Client: How can a small helical binder grip a site where exposed aromatic and aliphatic side chains lie among acids and arginines? It has to cover the greasy parts without stranding the charges. The target is a DUF6036 domain-containing protein from an Acidimicrobiaceae bacterium.

Target sequence: MPTPELSRDVLLDALGEVATIMHRRGQHGRVYVVGGAAMMLAHSVNRATQDIDAAIEEGYSAIVDAARIVAERRGWPRSWLNEGATVYMPRRDQRHGSIIFDHPALTVVVATAEHLLAMKATAARPDDRQDFEALLQQCNYTSLAQVEALVEATFPDEPLGPRQQQWITAIIDDLHPTRQDPGDQRCQDR

Starting binder, 63 residues: GLSEDERYDALRAKYAEEFLEELEELEEENFGNGATDEEILELVEELRIEVRRREKEEEKRLF

Here is the predicted structure of the unmutated complex.
């Protein structure tokens, strides 16, 4: 089965169905959403995604079982809600974010722009470039040093290596190119 | 051959897929087998850390 592209309304509806199943079972859970779904749900990136990448924080088996029921009902892959897109998660006690879906049975937290930026900086996947650019702008980061400080705070044992540094620098340079001065650059009053 | 960017993306995809496969095995072994959700969550986080360690080791060899 091909993975459908999921819009914001479709994702929220599917999460609502998970929550409804869990509620009827007297279950409770919490997920920490990252990746493309996080960008779409809480960081104003207008794009579809093919799945929800999340770390399950509470109610692991309940969420997995309910998500599989939803997948079966909708004809979706079982991976529509999954933990697999990245192994670069903050520690469980550092997973800060915004509650974007509040239901008695299910809390959905979306990672902060800063944590998403740190995760993407560490992974340095070429395919993440567009999202990385958006996050740099949302965080108002314009230098490699700012990204390095964030990564040190988020992943203290995983400093950026030369490849990540080159990738990030190239992106920052493209967003904030060293422009040729348009004619004579005006000095400040002299 | 593959460009360095394509090789790097392939490395990330390999270990993401490996994590998912091992996660499914972990779930099959622990669901309905007396493990609490907190025990399962701890195992999942241990697996995430271990897979990340393997990826970093391979990355150092390749890049």
């Amino acid at each position: 089965m091909p993975t459908p592209e999921l819009s914001r309304d479709v994702l929220l509806d599917a999460l609502g169905e998970v929550a409804t199943i869990m509620h009827r079972r007297g279950q409770h859970g919490r997920v920490y959403v990252v990746g493309g779904a996080a960008m779409m749900l809480a960081h104003s990136v207008n794009r579809a995604t093919q799945d929800i990448d999340a770390a399950i924080e509470e109610g692991y088996s309940a969420i997995v079982d309910a998500a599989r029921i939803v997948a079966e009902r909708r004809g979706w892959p079982r991976s529509w809600l999954n933990e697999g897109a990245t192994v670069y998660m903050p520690r469980r006690d550092q997973r800060h974010g915004s509650i974007i879906f509040d239901h008695p049975a299910l809390t959905v937290v979306v990672a902060t722009a800063e944590h998403l930026l740190a995760m993407k900086a560490t992974a340095a996947r070429p395919d993440d470039r567009q999202d990385f650019e958006a996050l740099l702008q949302q965080c108002n980061y314009t230098s490699l040093a700012q990204v390095e400080a964030l990564v040190e705070a988020t992943f203290p044992d995983e400093p950026l290596g030369p490849r990540q540094q080159q990738w990030i620098t190239a992106i920052i340079d493209d967003l904030h190119p060293t422009r040729q001065d348009p004619g004579d650059q005006r000095c400040q009053d002299r | 051959g593959l460009s360095e960017d394509e090789r790097y993306d392939a490395l990330r995809a390999k270990y993401a897929e490996e994590f998912l496969e091992e996660l499914e095995e972990l779930e099959e072994e622990n669901f309905g087998n007396g493990a609490t959700d907190e025990e399962i969550l701890e195992l999942v986080e241990e697996l995430r850390i271990e897979v990340r360690r393997r990826e970093k080791e391979e990355e150092k060899r390749l890049f």

Consultant: The binder lays two helices across that mixed surface. The structures here are models, so every effect on binding is a prediction, not a measurement.

Client: What happens with D37Y, L41W and E45Q together, on the binder's second helix?

Consultant: This variant is expected to be a much weaker binder, and the starting design remains the incumbent. Originally, D37 hydrogen-bonds to the target's Y60 backbone and S61, L41 rests against target I56, E57, Y60 and R92, and E45 pairs with target R95. The variant has no reliable placement, so its contacts cannot be read. Added bulk and lost charges are plausible causes, but no single edit can be blamed.

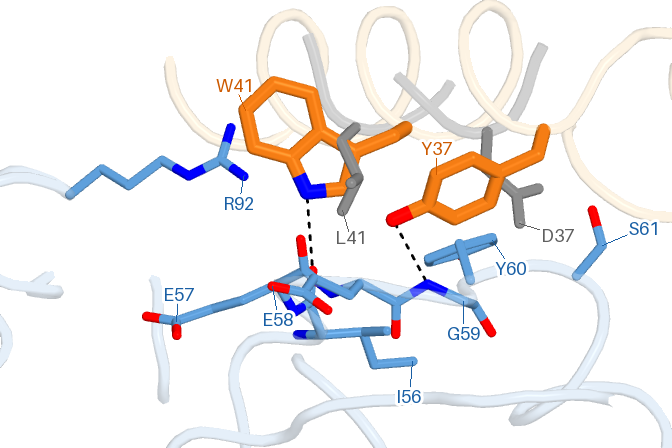
D37Y and L41W near target Y60, S61 and R92, with old side chains gray, new ones orange and target residues blue. Here and below, any dashes link polar atoms that lie close in one sampled model; the description keeps to bonds found in a majority of the models.

Client: And K56I, further along that helix?

Consultant: The predicted effect is neutral, so it is not kept. The lysine forms a salt bridge with target E158, while isoleucine merely lies against it. That charge pair appears dispensable.

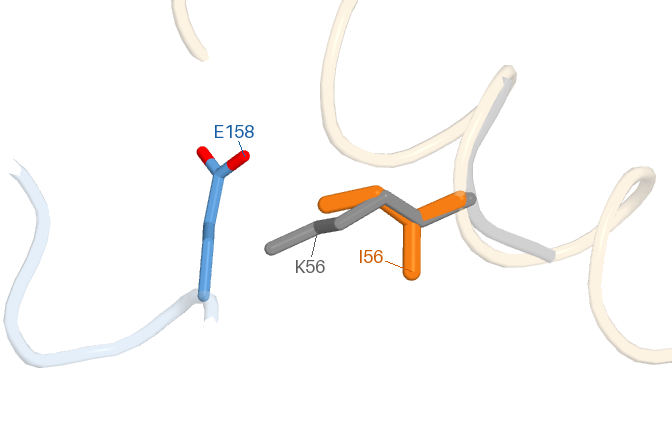
K56I beside target E158.

Client: What about L23M, on the first helix?

Consultant: Predicted binding stays about level, and leucine stays too. The longer, more flexible methionine keeps the contact with target E83 and reaches target Y60, while binder L41 loses touch with target E57. The extra nonpolar reach brings no evident net benefit.

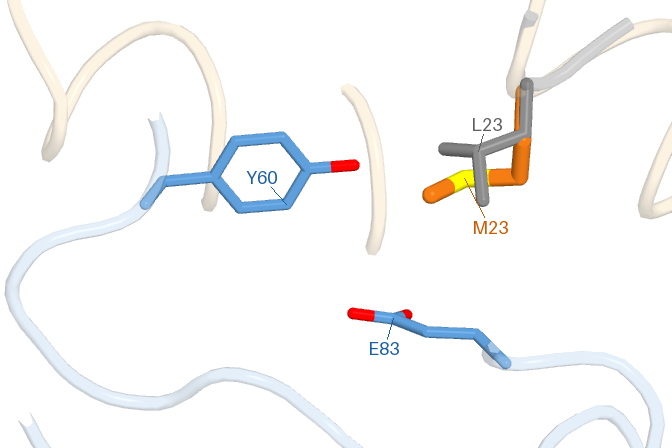
L23M with target Y60 and E83.

Client: How does L20F fare, about a turn away?

Consultant: The modelled interface is about as good as before, and the edit is dropped. Leucine sits against target G84, whereas the phenyl ring meets target S79 and N82 instead. It seems to exchange one contact patch for another.

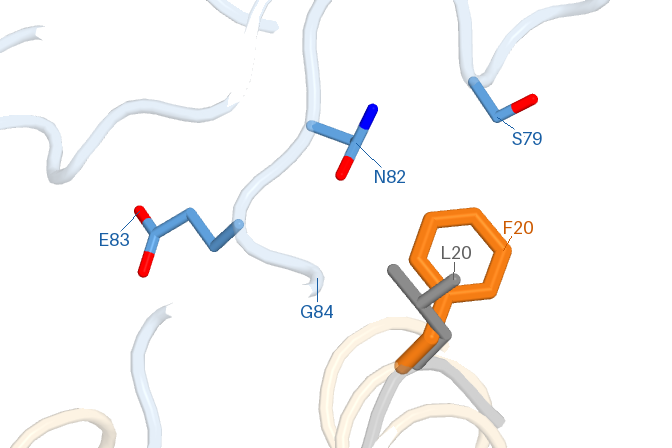
L20F near target S79, N82, E83 and G84.

Client: What does Y8R do, early in the first helix?

Consultant: It is predicted to improve binding and becomes the incumbent. Tyrosine touches target A124 and R163 and hydrogen-bonds to target Q164. Arginine keeps only the R163 contact, placing like charges together, which hardly explains a gain. The benefit may lie in the accompanying shifts: binder D9 gains a salt bridge with target R125, and binder E45 a hydrogen bond to the target's R92 backbone. Other links disappear, however, including binder D5's salt bridge with R163.

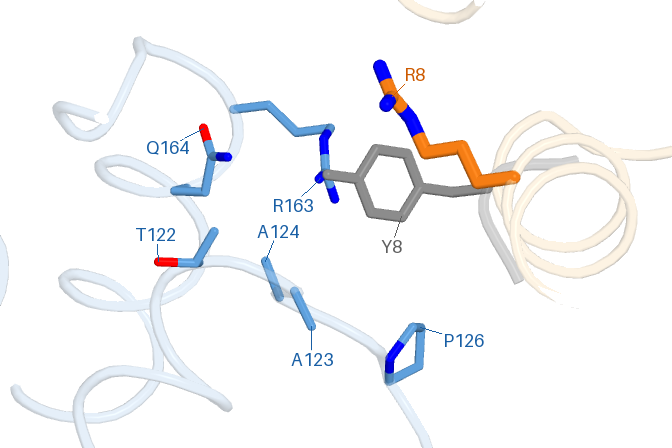
Y8R near target A124, P126, R163 and Q164.

Client: Suppose R12Q, E38Y and K56E come together?

Consultant: The modelled interface deteriorates sharply, and none is carried forward. In the incumbent, R12 lies against target Y88 and R125, E38 pairs with target R92, and K56 with target E158. The variant binds in a different modelled orientation: Q12 only grazes target R92 and R95, Y38 has no lasting partner, and E56 hydrogen-bonds to target Y60 and S61, across the site. Removing or reversing these charges may upset the alignment, though their separate effects are unknown.

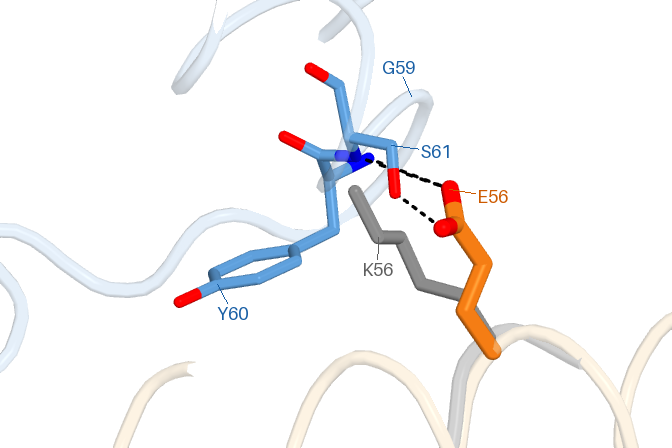
K56E near target G59, Y60 and S61, with the old binder laid onto the new pose.

Client: Back at binder position 8, what about R8I?

Consultant: Predicted binding is essentially unchanged, so arginine remains. Isoleucine touches target P126 and R163 without the like-charge pairing. Binder R12 regains hydrogen bonds to target Y88 and the A123 backbone, while binder E45 loses its bond to target R92. Since isoleucine does about as well, the earlier gain probably owes more to removing tyrosine than to adding positive charge.

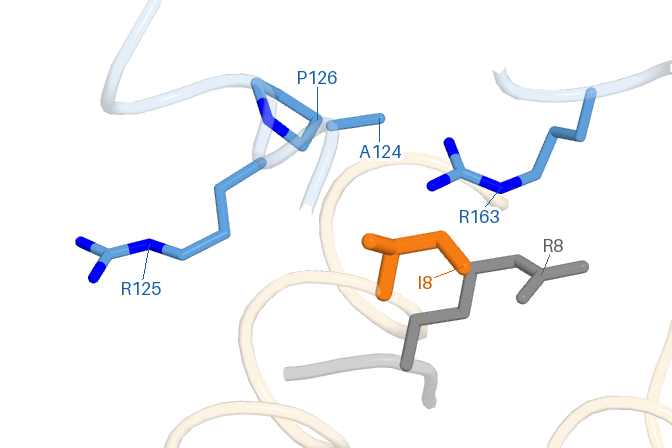
R8I beside target P126 and R163.

Client: And E55Y, late in the second helix?

Consultant: The predicted effect is positive, and this variant takes over as incumbent. Glutamate touches and hydrogen-bonds to target Y88. Tyrosine gives up the bond but keeps the contact, and its ring plausibly covers an exposed aromatic better than a carboxylate does. Binder R12 also gains a backbone hydrogen bond with Y88 and moves away from the like-charged target R125, and binder R52 bonds to the target's V87 backbone. Binder E38 loses its salt bridge with target R92.

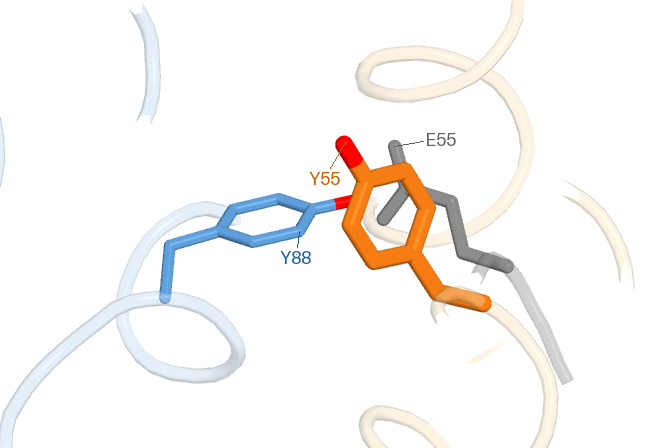
E55Y beside target Y88.

Client: What comes of combining L11M, L41K and K56M?

Consultant: Together they leave predicted binding much as it is, and they are not adopted. Binder position 11 only brushes target Y88 with either residue, and position 56 stays against target E158. K41 trades leucine's contacts with target I56 and Y60 for target E58 and R92, keeping E57. It thus sits near acids but also a like charge, and gains and losses may cancel.

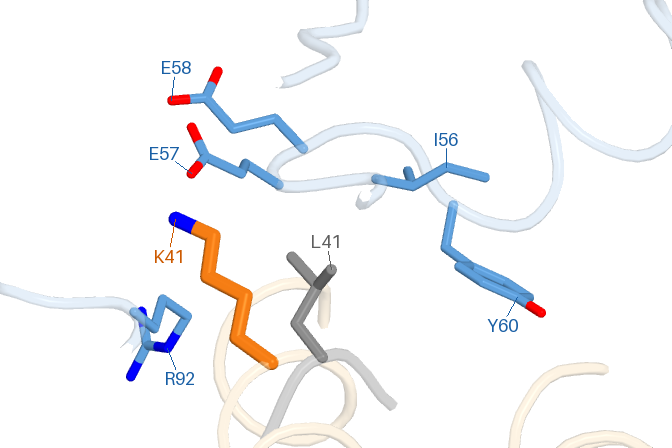
L41K among target I56, E57, E58, Y60 and R92.

Client: What if the only edit is L41Y?

Consultant: The modelled interface neither improves nor deteriorates appreciably, so leucine is retained. Tyrosine gives up the target I56 contact but hydrogen-bonds to the target backbone from E57 to Y60. Meanwhile, binder E45 loses its hold on target R92, and binder R48 its salt bridge with target E83. New hydrogen bonds need not help when others are lost. An aromatic ring does appear to fit here.

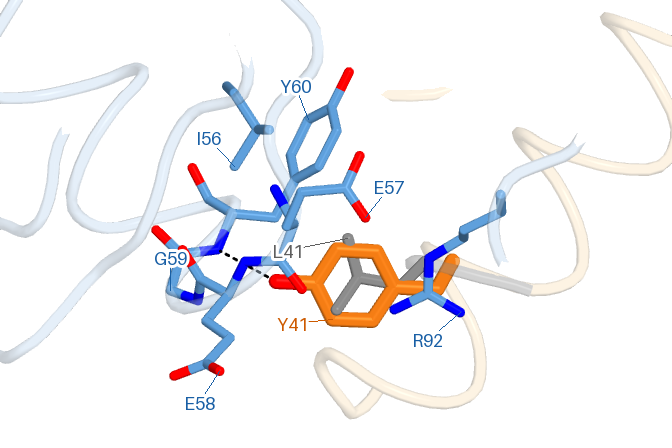
L41Y near target I56 to Y60 and R92.

Client: How about R52N, on the same helix?

Consultant: It is expected to bind about as well, and is not kept. Arginine bonds to the backbone of target V87 and Y88, touches target Y88 and F155, and pairs with target E158. The short asparagine keeps only the V87 bond, but binder K56 takes up a salt bridge with E158, which may compensate.

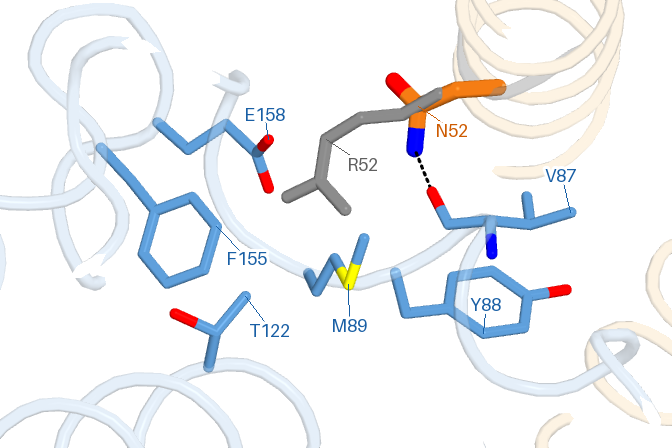
R52N with target V87, Y88, F155 and E158.

Client: And F31L, at the end of the first helix?

Consultant: Predicted binding hardly moves, and phenylalanine stays. Its ring touches target Y60, S61 and V64, while the smaller leucine reaches only S61. The ring's extra coverage therefore seems to contribute little.

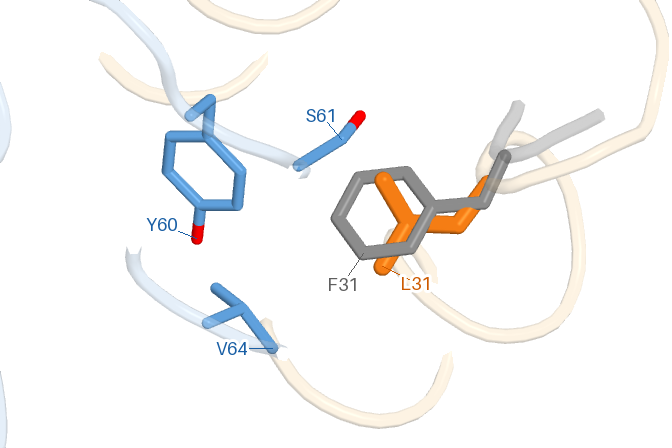
F31L near target Y60, S61 and V64.

Client: What does D37Q do, at the start of the second helix?

Consultant: Its predicted effect is negligible, so the incumbent stands. Aspartate touches target G59 and bonds to the target's Y60 backbone. Glutamine keeps that bond and adds bonds to target S61. A polar group able to accept hydrogen bonds seems sufficient, with or without charge.

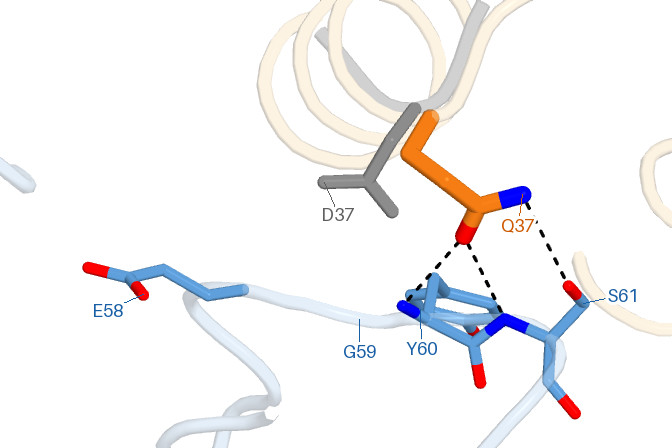
D37Q beside target G59, Y60 and S61.

Client: What about E45H, two turns along?

Consultant: The variant is expected to be neither a stronger nor a weaker binder, and is set aside. Glutamate bonds to the target's R92 backbone and pairs with target R95, whereas histidine makes no persistent contact. Binder R48 also ends up clear of the like-charged R95, which might offset the loss.

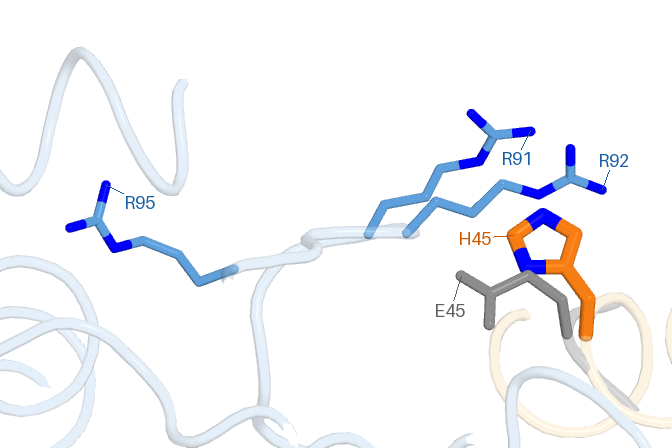
E45H near target R91, R92 and R95.

Client: And E58D, near the binder's C-terminus?

Consultant: This edit is predicted to boost binding, giving a new incumbent. Neither acid holds any steady contact with the target, so the local contacts do not explain it. Elsewhere, binder E38 recovers its salt bridge with target R92, binder L41 reaches R92, and binder F19 meets target T86, while binder R48 loses its links to target E83 and T86. Any effect is presumably indirect.

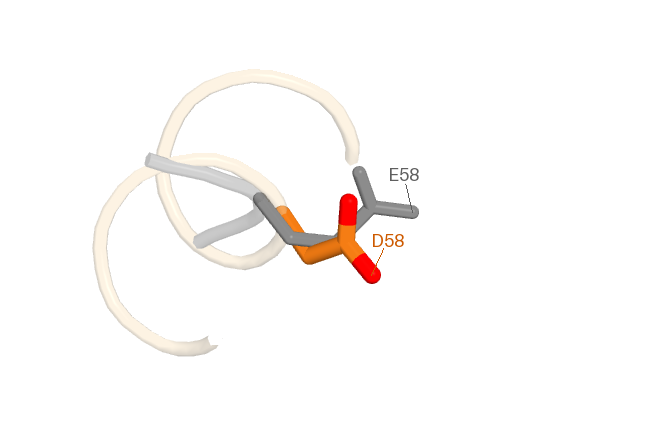
E58D on the binder, with no target residue close enough to be drawn.

Client: How do L23K, A35G and I40F fare together?

Consultant: The modelled interface improves, and all three are carried forward. Leucine at 23 only rests against target E83. Lysine keeps that contact and adds a salt bridge to it, plus a hydrogen bond to target Y60. Binder E27 also ceases to crowd E83 with its like charge. F40, like isoleucine, lies against Y60 but offers a ring. Loop position 35 stays off the target, and glycine may ease the turn. These are plausible contributions, but none is isolated.

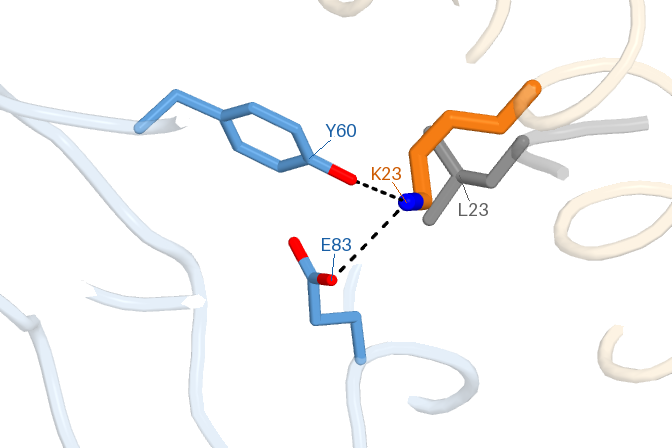
L23K with target Y60 and E83.

Client: Which design comes out best overall?

Consultant: That one, carrying Y8R, L23K, A35G, I40F, E55Y and E58D. It is expected to be a far stronger binder than the start, and its modelled interface is a confident one.

Final sequence: GLSEDERRDALRAKYAEEFLEEKEELEEENFGNGGTDEEFLELVEELRIEVRRRYKEDEKRLF

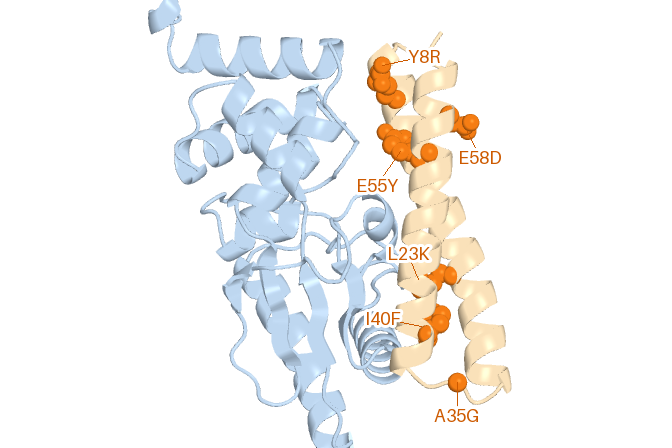
The final complex, with the target pale blue, the binder pale orange and side chains that differ from the start as orange spheres.

Client: So what does this target want from a binder?

Consultant: The predictions favor covering its exposed tyrosines and placing polar partners around them. Target Y88 is met by an aromatic at binder position 55 and by binder R12, while nearby target V87 takes the nonpolar F19 and V51. Target Y60 is surrounded by hydrophobic side chains at binder 31, 40 and 41 and hydrogen-bonding ones at 23, 27 and 37. Binder K23 complements target E83, although its gain is seen only alongside other edits, and acids at binder 9, 38 and 45 face target R125, R92 and R95.

At binder position 8, the predictions favor arginine or isoleucine over tyrosine. Positions 31, 41, 45, 52 and 56 tolerate some substitutions, so individual contacts there appear negotiable. What to avoid is the combined loss of charge and addition of bulk across 37, 41 and 45, or the joint removal and reversal of charges at 12, 38 and 56, both of which are predicted to impair binding severely.